The target is a DUF7770 domain-containing protein from Agaricomycetes: MLYVIHDTSFDIVAELMAITTIYDKNLNAADKNRFISKIVVTASSTVSTTIDGNYYHWRIYLRLSQSDISNSSSKSVILDMIPTNPPTSTLMITSNAYASSNSPAKIEFDIFPAKPLTVGQVIDLFIEKGMHRYTFDATGSGCLFWIMTGIHHLHEANLIEAGAPNKFHTFHMAQANLHPERHPLPLRKGTFY

The starting design is a 63-residue minibinder: MDFDFFLADDDDFDEFSFLLTPEEREIFKKALKKLKAKDDIETRKQLNKLYIKIAKKLQEMRR

Predicted starting complex, target first:
Amino acid sequence: MLYVIHDTSFDIVAELMAITTIYDKNLNAADKNRFISKIVVTASSTVSTTIDGNYYHWRIYLRLSQSDISNSSSKSVILDMIPTNPPTSTLMITSNAYASSNSPAKIEFDIFPAKPLTVGQVIDLFIEKGMHRYTFDATGSGCLFWIMTGIHHLHEANLIEAGAPNKFHTFHMAQANLHPERHPLPLRKGTFY
Amino acid sequence: MDFDFFLADDDDFDEFSFLLTPEEREIFKKALKKLKAKDDIETRKQLNKLYIKIAKKLQEMRR
Repeated sequence: MLYVIHDTSFDIVAELMAITTIYDKNLNAADKNRFISKIVVTASSTVSTTIDGNYYHWRIYLRLSQSDISNSSSKSVILDMIPTNPPTSTLMITSNAYASSNSPAKIEFDIFPAKPLTVGQVIDLFIEKGMHRYTFDATGSGCLFWIMTGIHHLHEANLIEAGAPNKFHTFHMAQANLHPERHPLPLRKGTFY
Repeated sequence: MDFDFFLADDDDFDEFSFLLTPEEREIFKKALKKLKAKDDIETRKQLNKLYIKIAKKLQEMRR
């Protein structure tokens, strides 16, 4: 055997999880070429049948520019990492009829592109950086860490305003101080694989 | 499938209702209204059943 032993089972698992971890069947193809006017990071409520906490679930809305000429009526594209089959998760990518969250109790944080930025460019960067390969922690938590990691990648690629990661961290800490029952600290983290 | 937290907001209806039948969508809408009016365990259980169904459909339909 000439091999340095690579963990072939790890490679197969990583490949299978990449194949099965994205749901984009409700992404309109026309929306991939549309420009983003702003990125809206949004928190909305969850519930539990077993735990008293009402933690937030965080999503990214890519708000579509109104100046685009397009035959699509979509106003945003949602990037949403959700737990669907532990240890695996699903990166859901969805064309959306609304510009942002319709939740009356939502929390939103706006991030502006630093340069012309399309939906497809964000999706391609996220796939390149492995944002679709994520497992939540043992409690089913970790969506905020996923969001922060996505913002980090966008910033490192010079696609968003330079202060965005620090401004978002400050924003989150302020929210956690106001609503500690909805924002677990220390930050719960999943794992990229 | 054992999740601590699950879908309970209008954003979840907007994002996931296409995975449900028209009958299930009406149940989802009514459950969200009931939860907003009075948060109770029976309504949470009803929403949990819908979330489990959504999660299973996502697993079947990915790629």

The site consists of target strands and neighboring loops, with nonpolar residues such as V47, I82, P83 and M92, charged R59 and D80, and a polar loop at S101 to S103. The binder meets it with its N-terminal loop and helices 1 and 3. All structures are computed, and each outcome comes from comparing predicted interfaces, with nothing measured. Every round mutates the baseline, the best design so far.

Q: Binder F5 rests against target S48, I51 and Y55, D11 hydrogen-bonds to the target's polar loop, and R44 to target S48 and N54. What does F5M/D11V/R44Q do?

A: It is predicted to be strongly deleterious and is dropped. The binder cannot be placed reliably, so the loss cannot be traced to any one mutation.

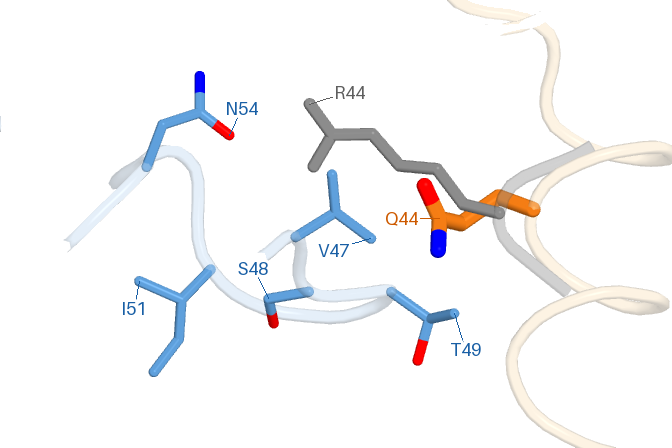
R44Q overlaid on the baseline pose, with the old side chain gray, the new one orange, and target residues including V47, S48 and N54 blue. Dashes in these pictures mark polar contacts in a single prediction; a bond that most other predictions lack is treated as absent in the text.

Q: Binder I41, in helix 3, touches target T49. How does I41L fare?

A: It is predicted to bind better and becomes the baseline. Leucine still touches T49, while binder D4 loses a backbone hydrogen bond to target S48 and F5 leaves target Y55. The contacts do not explain the gain.

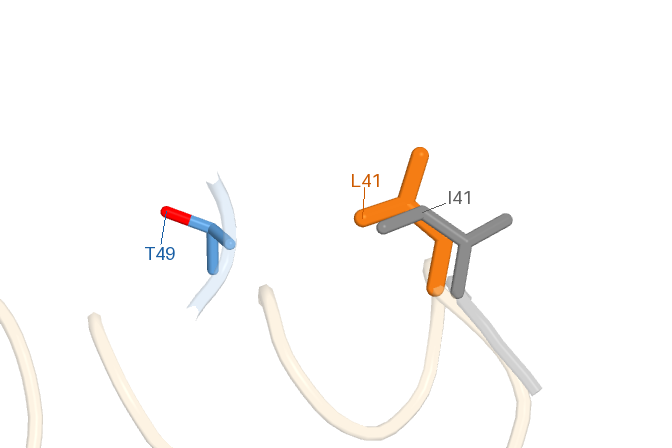
I41L beside target T49.

Q: In binder helix 1, D11 hydrogen-bonds to target S101, N102 and S103, and D14 meets target Y98 and N102. What about D11N/D14V?

A: The pair is far inferior by the score and is discarded. No dependable pose emerges. Removing both negative charges, or putting helix-unfriendly valine at position 14, may be responsible.

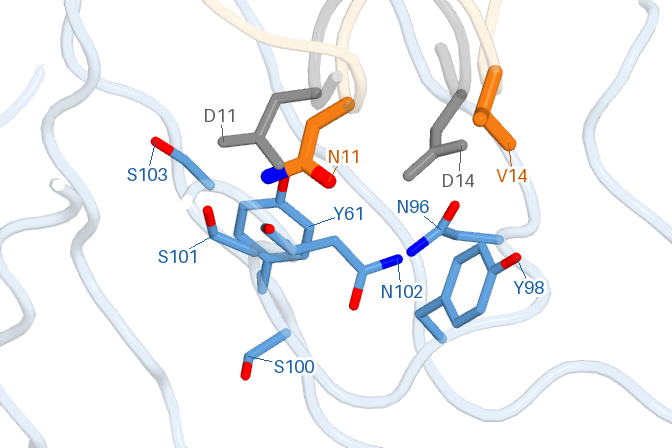
D11N/D14V overlaid on the baseline pose near target Y98, S101, N102 and S103.

Q: Binder F18, in helix 1, lies against target Y23, N26 and M92. What follows from F18T?

A: It is predicted to diminish binding greatly, so F18 stays. The pose becomes uncertain. Small, polar threonine probably cannot cover the surface that the aromatic ring does.

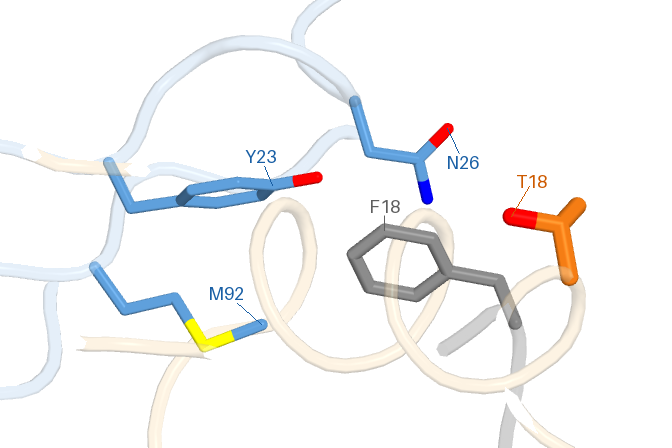
F18T overlaid on the baseline pose by target Y23, N26 and M92.

Q: F3, in the binder's N-terminal loop, contacts target P83 and G140. How does F3S compare?

A: It is predicted to bind far worse and is rejected. Serine finds no lasting partner, the pose shifts, and binder F5, A8 and L41 lose contact with target T46, V47 and T49, respectively. The ring likely helps position the loop in this baseline.

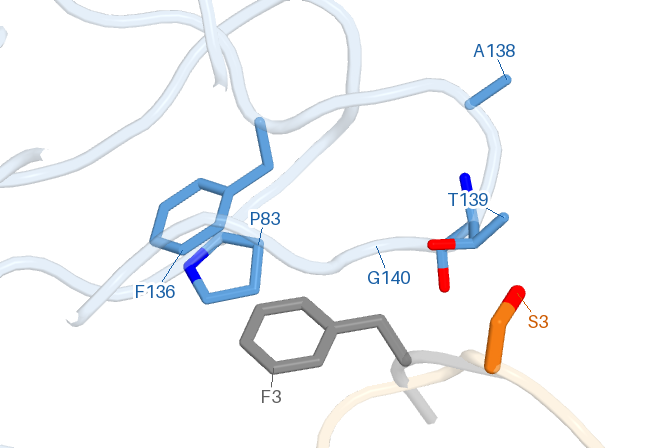
F3S near target P83, T139 and G140.

Q: Binder F3 touches target P83, E15 forms a salt bridge with target R59, and R44 meets target V47 and S48. What is the effect of F3Q/E15Y/R44E?

A: The combination is predicted to be highly deleterious, and the baseline stands. There is no trustworthy pose to inspect. Losing the ring, losing the salt bridge and reversing a charge could each contribute.

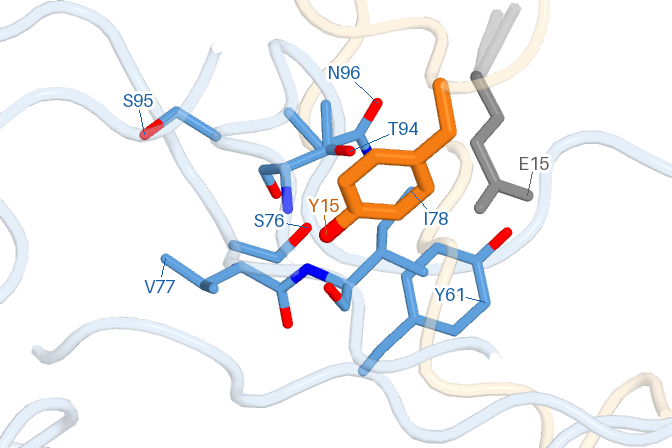
E15Y overlaid on the baseline pose near target Y61, I78 and T94.

Q: Late in binder helix 3, M61 contacts target Y23 and K25, and R62 hydrogen-bonds to target T20, T88, S89 and T90. What does M61E/R62Q bring?

A: It is predicted to boost binding and is carried forward. E61 adds a hydrogen bond to target Y23 and lies against K25, whereas Q62 only grazes the target. A more negative helix end may suit the positive K25, though neither mutation is tested alone.

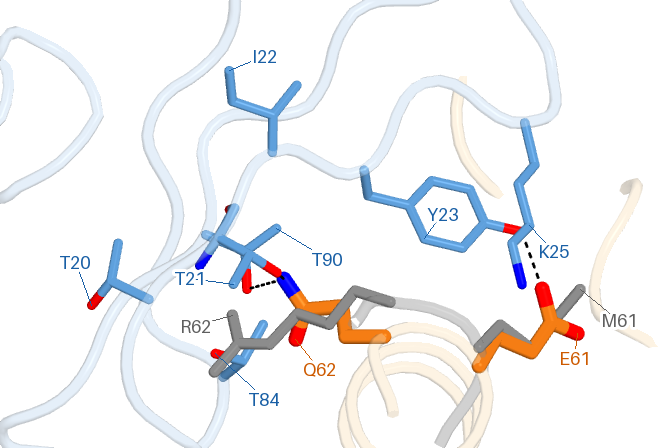
M61E/R62Q among target T20, Y23, K25 and T90.

Q: Binder L7, in the loop, and L35, in helix 2, make no regular contact with the target. What happens with L7Y/L35F?

A: The change is predicted to be neutral and is not kept. Y7 reaches target V47 and H57, and F35 reaches target T46. Binder A8 trades its T46 contact for a backbone hydrogen bond to target S45. Extra contacts need not mean a better design.

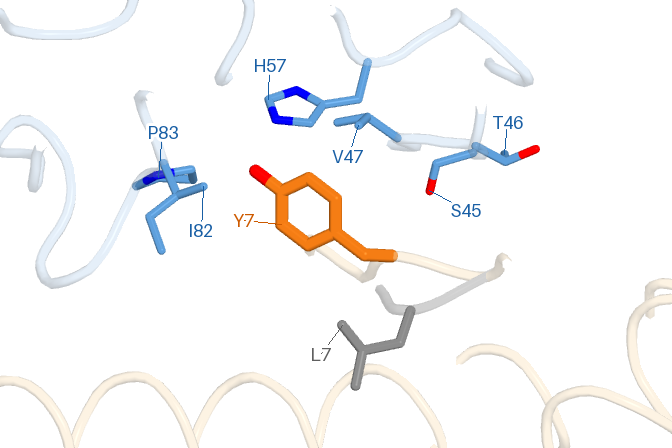
L7Y near target V47 and H57.

Q: From the same baseline, where binder L7 has no settled partner, what does L7Y do alone?

A: It is far inferior by the score, so leucine remains. Tyrosine now merely brushes target I82, while binder F3 gains contact with target N85, and F5 with T46 and G140. L35F apparently offsets the cost of tyrosine, perhaps by changing how the loop settles.

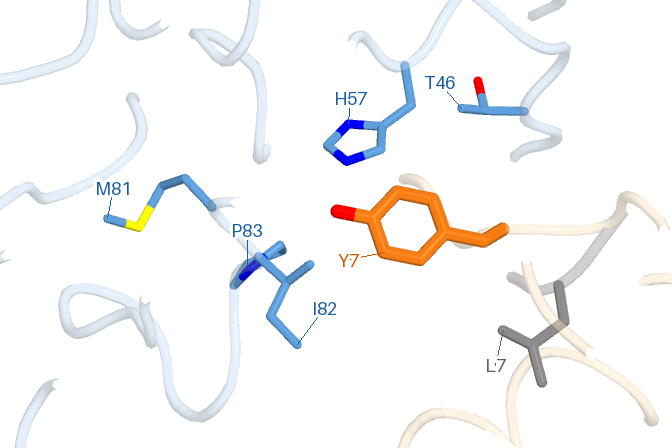
L7Y near target H57, I82 and P83.

Q: In the binder loop, D4 skims target V47 to T49, and F5 sits against target H57 and P83. How does D4P/F5N fare?

A: It is predicted to bind much worse and is set aside. Neither new residue holds on to the target. Despite some gains elsewhere, binder F6, A8 and R44 lose contacts with target S48, T46 and N54, respectively. In this baseline, the pair may unseat the loop.

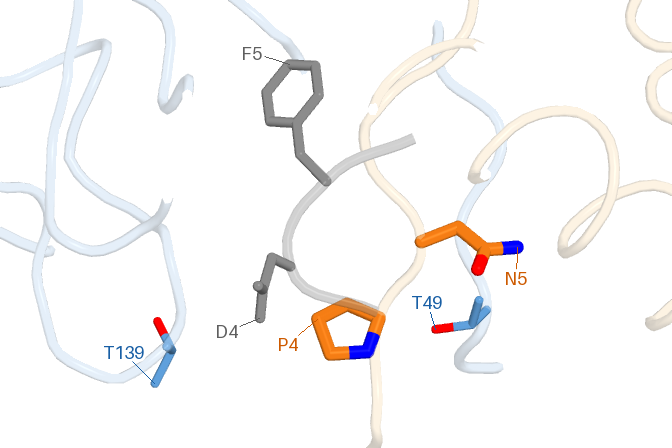
D4P/F5N near target T49 and T139, with the old binder overlaid on the new pose.

Q: Binder F3 currently lacks a consistent contact, D4 skims target V47 to T49, and D11 hydrogen-bonds to target S44 and the polar loop. What about F3T/D4R/D11Q?

A: This set is predicted to diminish binding sharply and is dropped. T3 grazes target S48, R4 reaches target D52 and Y55, and Q11 hydrogen-bonds to target Y61, S101 and N102. The missing ring or the longer residue at position 11 may be costly, but the contacts do not settle it.

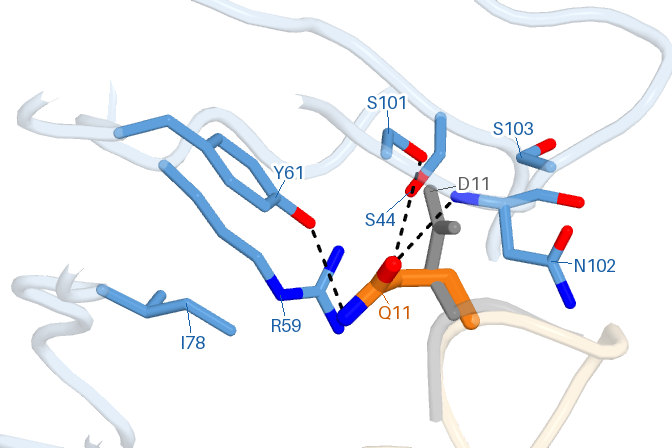
D11Q among target S44, Y61, S101, N102 and S103.

Q: Binder D4 still skims the target, while in helix 3, N48 has no stable partner and L58 touches target Y23 and M92. What does D4P/N48E/L58I do?

A: It is predicted to be beneficial and becomes the baseline. P4 rests on target P83, E48 remains unengaged, and I58 adds target T84 and T90 to leucine's contacts. Binder Q59 gains hydrogen bonding to target T20, although some contacts lapse, including that of binder F18 with target M92. A stiffer loop and a snugger helix 3 are plausible causes that this round cannot separate.

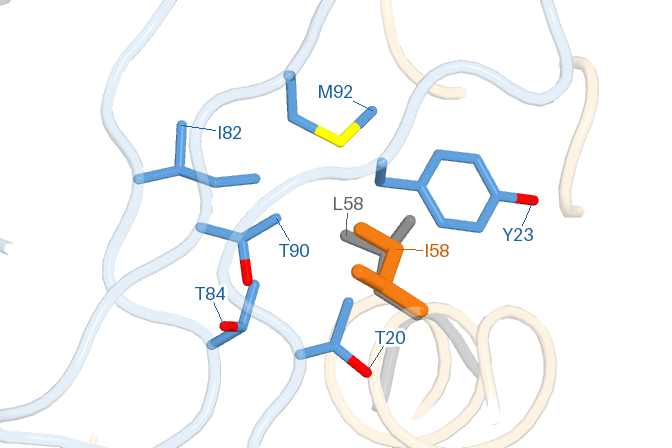
L58I among target Y23, T84, T90 and M92.

Q: Binder E15 pairs with target R59, close to the like-charged D80, and binder Q59 hydrogen-bonds to target T20, T84 and T90. What follows from E15Q/Q59L?

A: The variant is predicted to bind far worse and is discarded. Its placement is unreliable. Glutamine cannot form a salt bridge and leucine's side chain cannot hydrogen-bond, so either loss may matter.

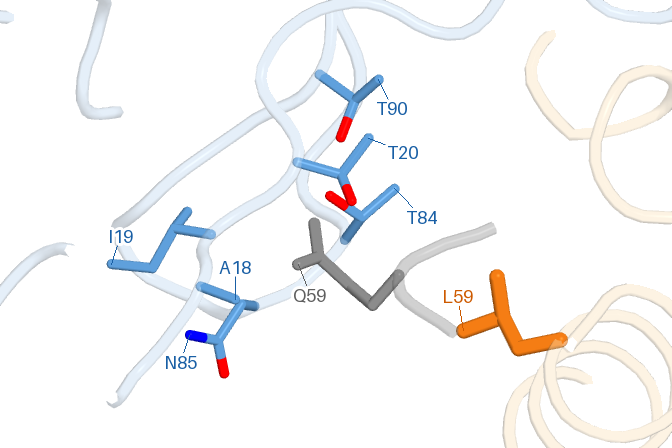
Q59L overlaid on the baseline pose by target T20, T84, N85 and T90.

Q: Binder D14 touches target Y98 and hydrogen-bonds to N102, while binder K30 and K49, in helices 2 and 3, have no lasting target contact. How does D14N/K30E/K49E compare?

A: It is about level by the score, leaving the baseline unchanged. N14 keeps target Y98 but loses the N102 bond, which suggests that bond is dispensable. Both glutamates stay off the interface, perhaps explaining why the charge reversals are tolerated.

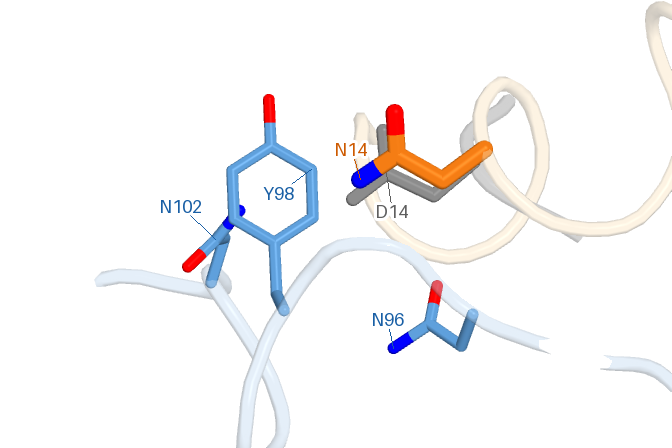
D14N beside target N96, Y98 and N102.

Q: Binder F5 now shares a backbone-to-backbone hydrogen bond with target S48. What is the effect of F5N?

A: It is predicted to be neutral, and F5 is retained. Asparagine lightly touches target T46 to S48. The ring probably contributes little in this pose. The same P4 and N5 pairing fares badly on the earlier baseline, so its effect appears to depend on N48E, L58I or both.

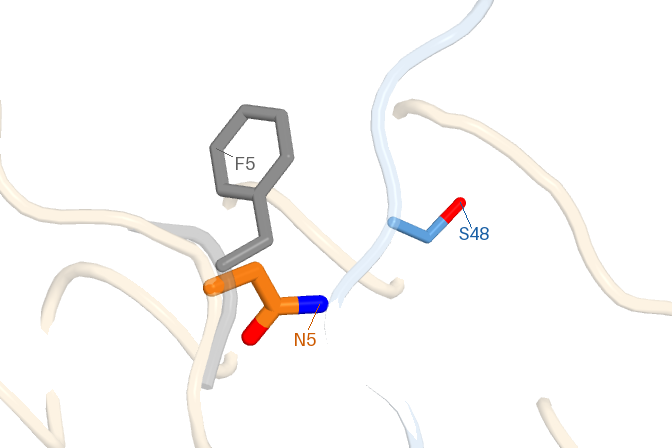
F5N beside target S48.

Q: Binder D11 hydrogen-bonds to target S44, S101 and the backbone of N102 and S103. What happens with D11S?

A: Predicted binding is about the same, so D11 stays. Serine has only a backbone hydrogen bond to target N102, while binder P4, L35 and L41 gain contacts with target G140, V47 and T49, respectively. Those gains may compensate, or the aspartate's network may matter less than it appears to.

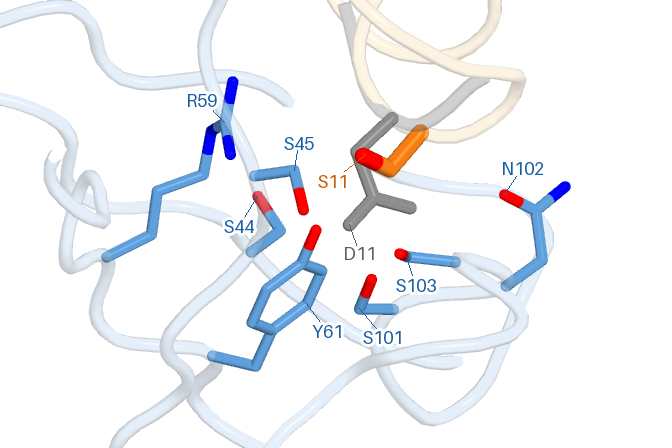
D11S among target S44, S101, N102 and S103.

The best design carries I41L, M61E/R62Q and D4P/N48E/L58I, and is predicted to bind far better than the start: MDFPFFLADDDDFDEFSFLLTPEEREIFKKALKKLKAKDDLETRKQLEKLYIKIAKKIQEEQR

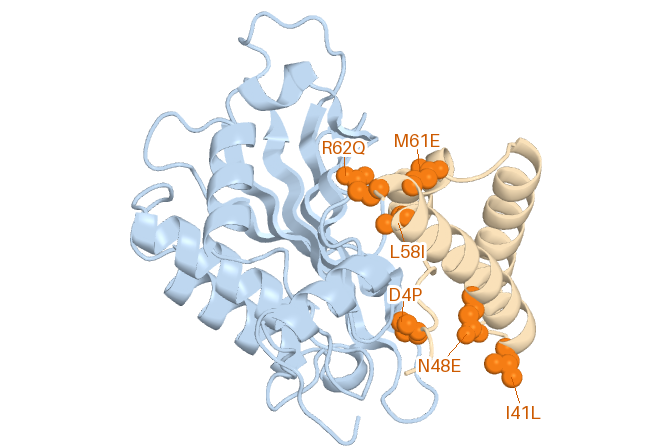
The final complex, with the target pale blue, the binder pale orange and the mutated side chains as orange spheres.

The predictions favor a binder with aromatic rings at F3, near target T84 and P86, and at F18, against target Y23 and N26. Small polar replacements at either are strongly disfavored. Binder F6 and F16 cover the nonpolar patch around target I82, and acidic D12 and E15 pair with target R59, though none is tested alone.

In helix 3, the favored design places nonpolar I58 against target Y23 and M92, hydrogen-bonding Q59 among target T20, T84 and T90, and acidic E61 and polar Q62 beside target Y23 to K25. Binder positions 5, 11 and 14 tolerate asparagine, serine and asparagine, respectively, on the final baseline. The predictions argue against L7Y without L35F, and against removing the E15 charge together with the Q59 amide.